Side-chain changes in a nanobody against a bacterial DUF5615 domain-containing protein

The target sequence: MRILIDMNLSPRWVEFFQKNDIEAIHWMKVGRPNDADKVIFQFASANDYIVFTNDLDFGAILAATQAKSPSVFQLKSQDLLPDAIGEIVVRCLNQYKNYIEEGSLITFDINKIRVRILPLK

The starting nanobody (VHH): QVQLVESGGGLVQPGGSLRLSCVASGFTLSPDNFPSMGWFRQAPGKEREGLSRILIGVNDVTSYSDSVKGRFTISRDNAKNTVYLQMNSLKPEDTAVYYCARIEGGGRRGKEYYYWGQGTQVTVSS

This is the structural model for those sequences.
């Protein structure tokens, strides 16, 4: 499982995922802070990363392009730091691993998880 | 058509250095395409071993196997559409055929597709 962490999320997620045996890289290491979402998607698709983000615009991109990848894990929480939500996020990633491997948009809210299979209709 | 051509192999003494080149055609090493490239080697009677990988972006992300970390450096030159492997502090156990590859897929799904070069022989002997 490879995770690409969006610019809007803390780089502390990299260390957290690695401690849980999950490969992760932050976009700041690969690209520019102001790169468009499409550029981030192209990198993730080309290199088989899951996009880890709090940006709701990624769903619109997936719908508009009818893309089958990358999978997107979308946080809808007020607290976005690993100390607060990290354990629940890892459990969610493991629980939905098969959907993630097949191409899915996962919307994470601490009270509910939604899974939409790509391409979006 | 994707093609990769390795060069720069040869005979070298232990402790010596070599620089391998991999010229790509049929695609560009531009960050606009985000290609994943790698160096591999295969010694007689052994399985092909991954040595180094480069994820090409605005900033490149490189990785190395434990066996070559600190001695080998992967790099690229977009103008020449070429990937390099700088090999320092060479040892007899580095003797192998070295292959350049373009890598597609893989990661969490496990299935990678490779476009291989022809290979170049590296021999490290006293």
């Amino acid at each position: 499982m490879r995770i690409l962490i969006d610019m809007n999320l803390s780089p502390r997620w990299v260390e957290f995922f690695q401690k849980n045996d999950i490969e992760a890289i932050h976009w700041m290491k690969v690209g520019r802070p102001n790169d468009a979402d499409k550029v981030i998607f192209q990198f993730a698709s080309a290199n088989d990363y899951i996009v880890f983000t709090n940006d709701l615009d990624f769903g619109a991109i997936l719908a508009a392009t009818q893309a089958k990848s990358p999978s997107v894990f979308q946080l809808k929480s007020q607290d976005l730091l690993p100390d607060a939500i990290g354990e629940i996020v890892v459990r969610c990633l493991n629980q939905y691993k098969n959907y993630i491997e097949e191409g899915s948009l996962i919307t994470f809210d601490i009270n509910k998880i939604r899974v939409r299979i790509l391409p979006l209709k | 058509q994707v093609q990769l051509v390795e060069s720069g192999g040869g005979l070298v003494q232990p402790g010596g250095s070599l620089r391998l080149s991999c010229v790509a055609s049929g695609f560009t090493l531009s960050p606009d395409n985000f290609p994943s490239m790698g160096w591999f080697r295969q010694a007689p009677g052994k399985e092909r071993e991954g040595l180094s990988r480069i994820l090409i972006g605005v900033n490149d992300v490189t990785s190395y196997s434990d066996s070559v970390k600190g001695r080998f450096t992967i790099s690229r030159d977009n103008a020449k559409n070429t990937v390099y492997l700088q090999m320092n502090s060479l040892k007899p156990e580095d003797t192998a055929v070295y292959y350049c590859a373009r890598i597609e897929g893989g990661g969490r799904r496990g299935k990678e597709y490779y476009y291989w070069g022809q290979g170049t022989q590296v021999t490290v002997s006293s």

The site on this DUF5615 protein combines a largely hydrophobic patch (I25, V30, F43, A46, Y49) with polar Q42, N47 and S71, acidic D48, E101 and E102, and basic R2, K29 and R32.

Numbering is sequential along each chain, with no antibody scheme. Mutations are always in the binder, and each mutant is compared with the parent, the best design so far. Nothing here is measured: every structure and effect is a prediction.

G105V/R109Y, in CDR3, scores below the starting nanobody, which remains the parent. The model places neither confidently on the target, so contacts cannot explain the difference.

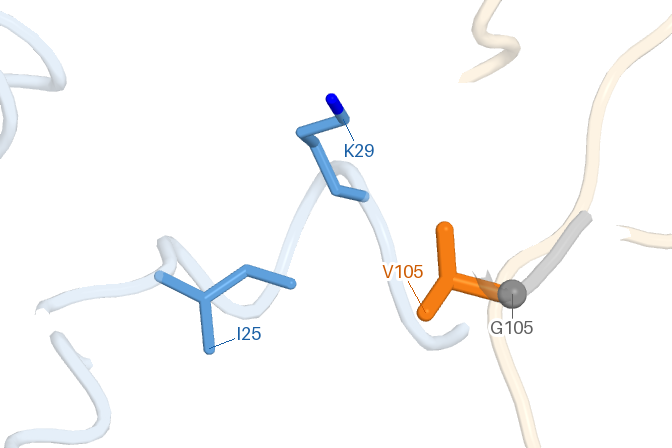
G105V near target I25 and K29, the old binder laid onto the new pose, with the old side chain gray, the new one orange and target residues blue. The close-ups each come from a single predicted structure, whose polar contacts are dashed; the text follows the consensus of the predictions, so the two can differ.

L55I/R109Y is predicted to strengthen binding and becomes the parent. A defined pose appears: I55 in CDR2 rests against target F43, N47 and Y49, while Y109 forms a backbone-to-backbone hydrogen bond with target E101. Isoleucine branches nearer the backbone than leucine and may fit this aromatic patch better, though neither mutation is tested alone.

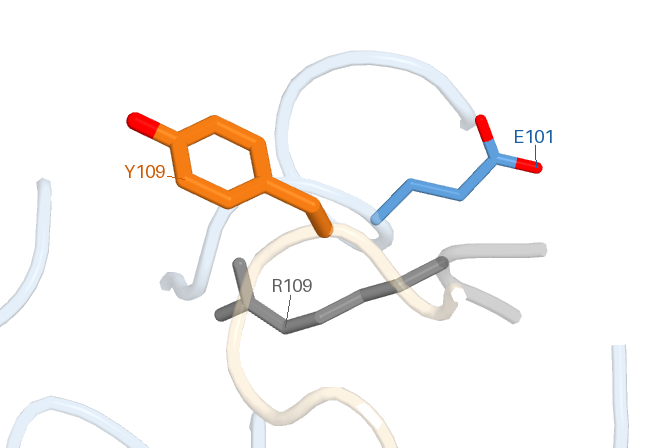
R109Y beside target E101, with the old binder laid onto the new pose.

With F34V/N59W, predicted binding is greatly reduced. In the parent, F34 in CDR1 contacts target V39, Q42 and F43, and N59 in CDR2 lies against target K29 and V30, sharing a backbone hydrogen bond with V30. The mutant has no reliable pose. Valine may cover too little surface, or tryptophan may need too much room.

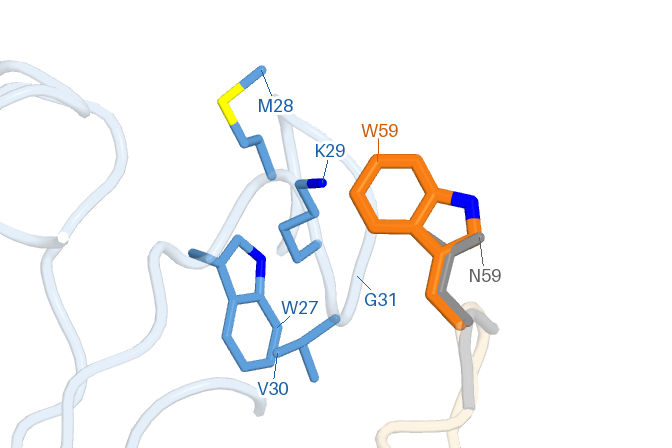
N59W near target K29, V30 and G31, with the mutant laid onto the parent's pose.

R108E/Y109N scores far below the parent. Binder R108 had touched target K68, and Y109 had bonded to the backbone of target E101; now the placement is uncertain. Bringing a negative charge toward target E101 and E102 could be costly, as could removing the ring.

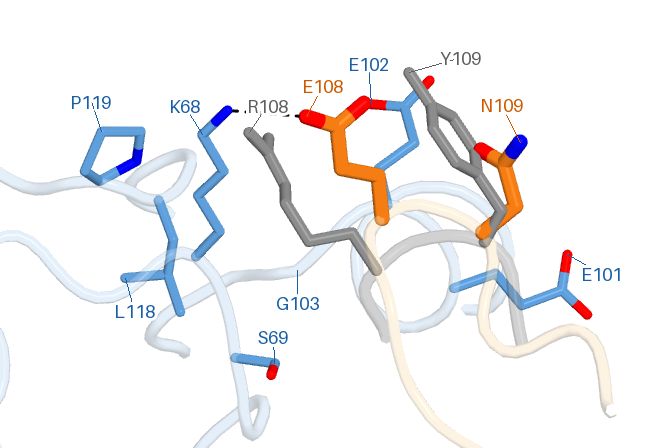
R108E/Y109N with target K68, E101 and E102.

G107L/Y109R is less likely to bind, by the model. The parent's backbone bonds to target D48 at G107 and to target E101 at Y109, whereas the mutant cannot be placed with confidence. Leucine may restrict a loop shape that glycine allows, or the missing tyrosine may matter.

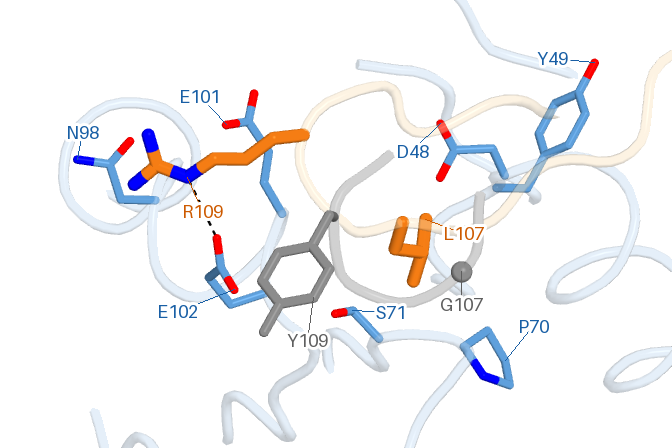
G107L/Y109R with target D48, Y49, S71 and E101.

V58W/V61F is predicted to weaken binding sharply. In the parent's CDR2, V58 meets target G31 and R32, and V61 meets target I25. With two large rings there, no dependable pose remains, which suggests limited room at one or both positions.

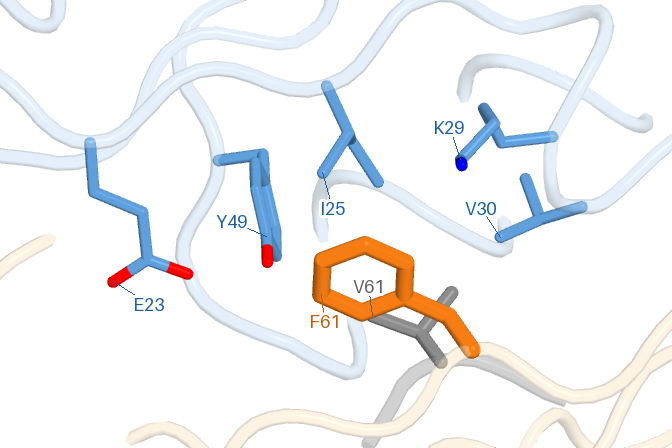
V61F with target I25, V30 and Y49.

For F34I/R108S, predicted binding falls steeply. The mutant gives up the ring against target V39, Q42 and F43 and the arginine against target K68, and its pose is unresolved. Isoleucine is hydrophobic too, so the flat shape of phenylalanine may count, although R108S could also be responsible.

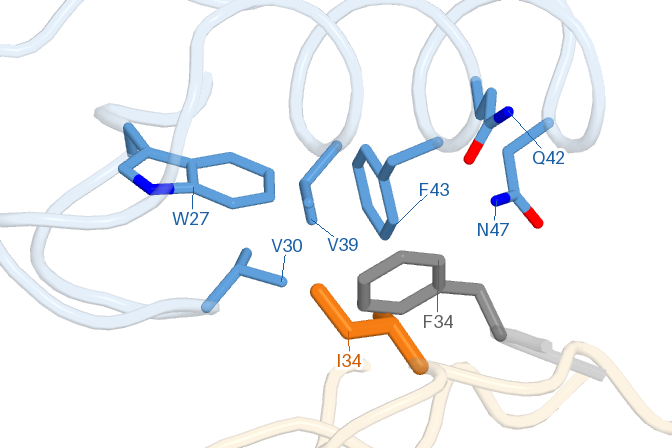
F34I with target V39, Q42, F43 and N47.

G57A/G105V scores above the parent and is carried forward. Binder G105 had a backbone hydrogen bond with target A46; V105 sets a side chain against A46, N47 and D48. A57 just grazes target V30, where glycine had no steady contact. Elsewhere, binder V61 gains contact with target V30, and the G110 backbone bonds to target D48. The added packing plausibly helps. G105V also appeared in the first, lower-scoring mutant, so its value may depend on the rest of the binder.

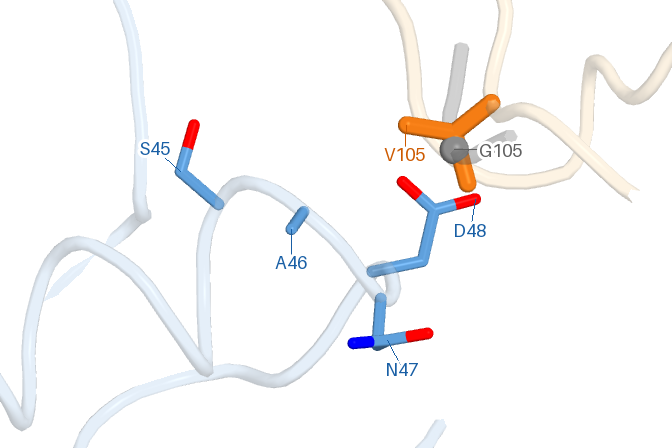
G105V with target S45, A46, N47 and D48.

E104V/Y114F improves predicted binding, making it the new parent. Neither CDR3 position touches the target steadily before or after, so the contacts leave this gain unexplained.

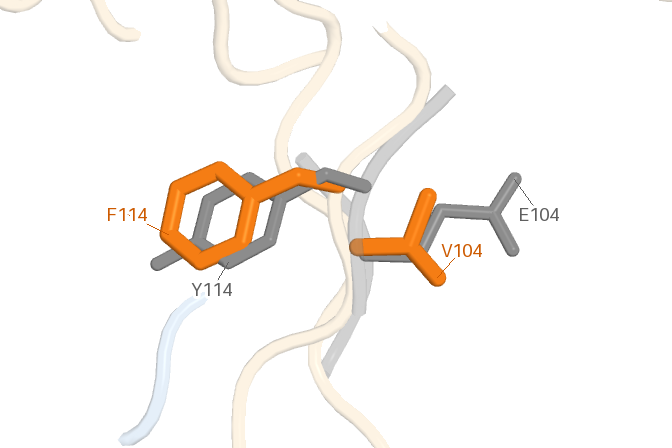
E104V/Y114F, with no target residue close enough to draw.

N33S/I56A leaves predicted binding about unchanged, and the parent is kept. Binder position 33 only brushes target A46 with either side chain, and position 56 has no lasting contact in either form. Both seem peripheral to the interface.

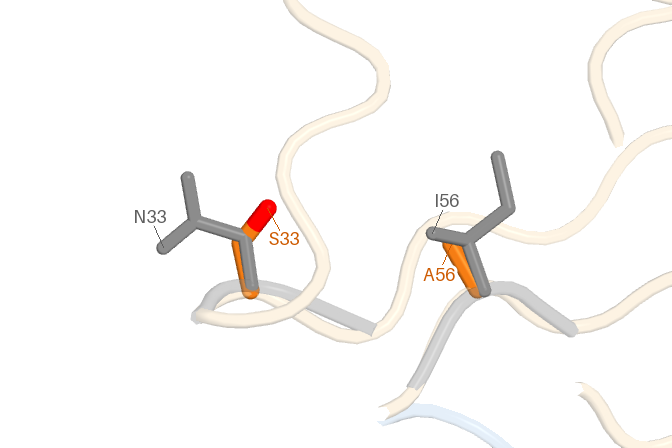
N33S/I56A, with no target residue within drawing range.

D60S/Y109R is predicted to weaken binding. Binder position 60 has no steady contact either way. In this parent, however, Y109 lies against target D48, S71 and E101 and hydrogen-bonds to the backbones of Y49 and S71. Arginine trades all this for contact with target E102, and the bond from binder G110 to target D48 disappears. A complementary charge appears to be a poor substitute for the tyrosine's fit.

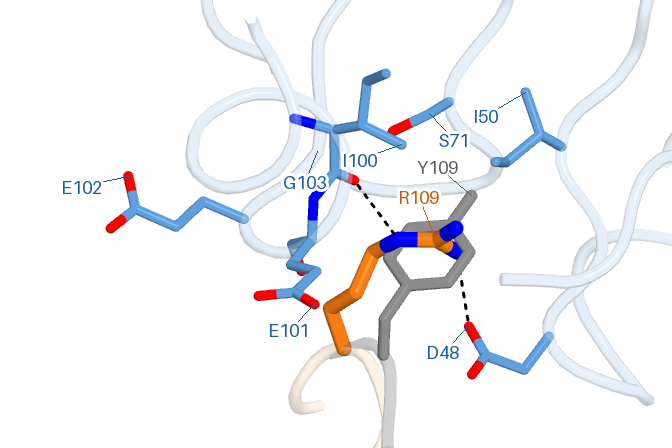
Y109R near target D48, S71, E101 and E102, with the old binder laid onto the new pose.

V58I/R108L scores below the parent. I58 keeps contact with target R32 and adds G31, while the light touch of binder position 108 shifts from target D48 and E102 to D48 and E101. These small changes do not explain the result, though losing a positive charge beside acidic residues may contribute.

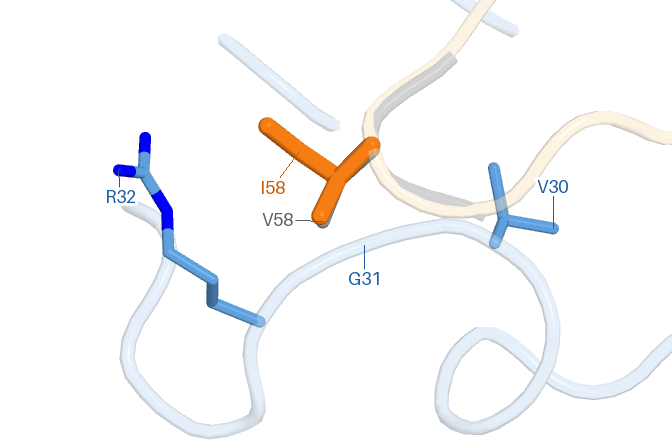
V58I with target V30, G31 and R32.

S36N/R108Y is much less likely to bind, by the model. Yet N36 hydrogen-bonds to target N47, which serine only skimmed, and Y108 presses on target E102, which arginine hardly reached. Closer contacts need not mean a better design, and here they offer no clear reason for the drop.

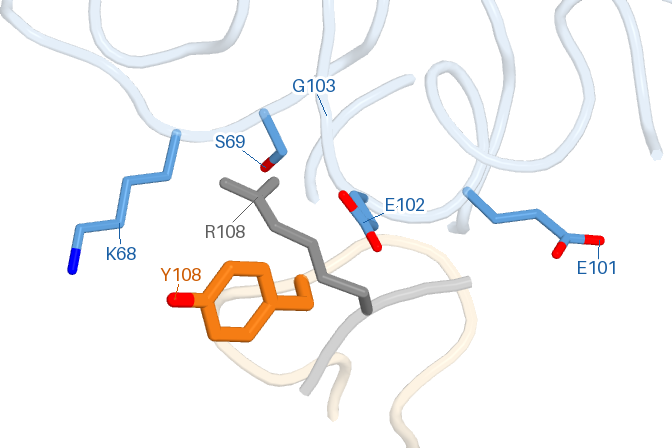
R108Y with target K68, E101 and E102.

V105G/Y109R, which restores two starting residues, greatly reduces predicted binding. Valine's packing on target A46, N47 and D48 shrinks to a faint touch on A46. R109 makes only a backbone hydrogen bond with target E101 in place of the tyrosine's network, and binder G110 again loses target D48. The drop exceeds that of D60S/Y109R, suggesting that V105 makes its own contribution.

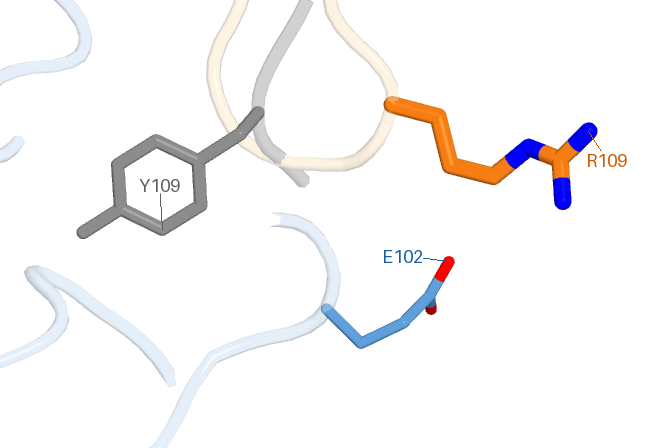
Y109R beside target E102, with the old binder laid onto the new pose.

S36T/V61L scores far below the parent. Binder S36 had lightly touched target N47, and V61 had nestled among target I25, V30 and F43; the mutant has no convincing pose. Each mutation adds just one carbon, so one or both positions may be sensitive to size.

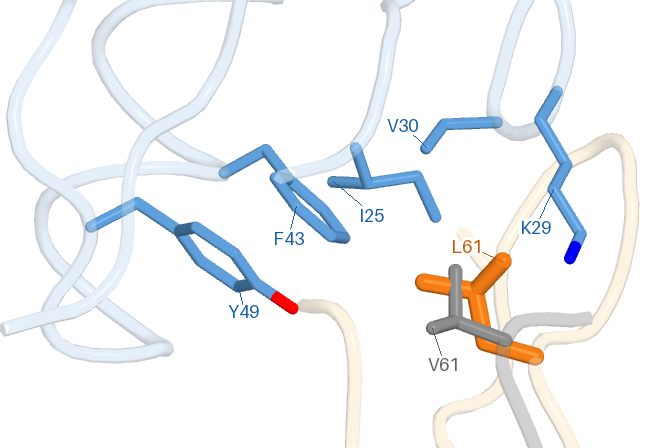
V61L with target I25, V30, F43 and Y49.

The best design carries L55I/G57A/E104V/G105V/R109Y/Y114F. It scores far above the start and has a confidently predicted interface.

Its sequence: QVQLVESGGGLVQPGGSLRLSCVASGFTLSPDNFPSMGWFRQAPGKEREGLSRIIIAVNDVTSYSDSVKGRFTISRDNAKNTVYLQMNSLKPEDTAVYYCARIVVGGRYGKEYFYWGQGTQVTVSS

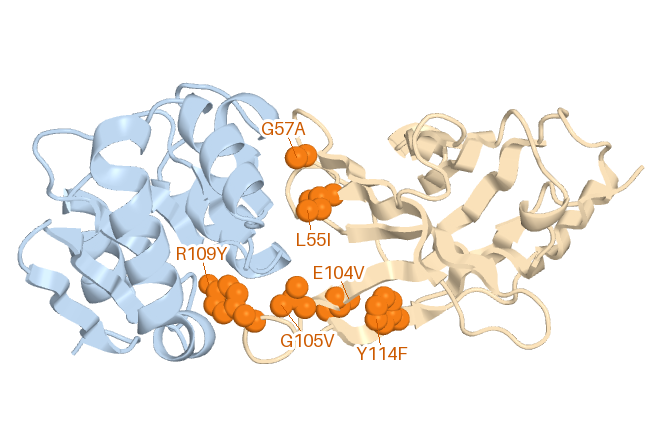
The whole final complex, target pale blue and binder pale orange, with side chains that differ from the start as orange spheres.

The predictions favor a binder that covers the hydrophobic patch with closely fitted side chains: aromatic F34 on target Q42 and F43, branched I55 on target F43, N47 and Y49, and compact V61 on target I25, V30 and F43. Beside these, modestly sized V58 meets target R32, and N59 holds the backbone of target V30. In CDR3, they favor small, hydrophobic V105 against target A46 to D48, and Y109 for both packing and hydrogen bonds to the target backbone at Y49 and S71. The G110 backbone bonds to target D48, and acidic E112 forms a salt bridge with target R2.

The predictions disfavor larger residues at binder positions 36, 58, 59, 61 and 107, aliphatic replacements for F34, and the loss of V105, R108 or Y109. Because the mutations all come in pairs, each of these warnings is an inference from a shared outcome.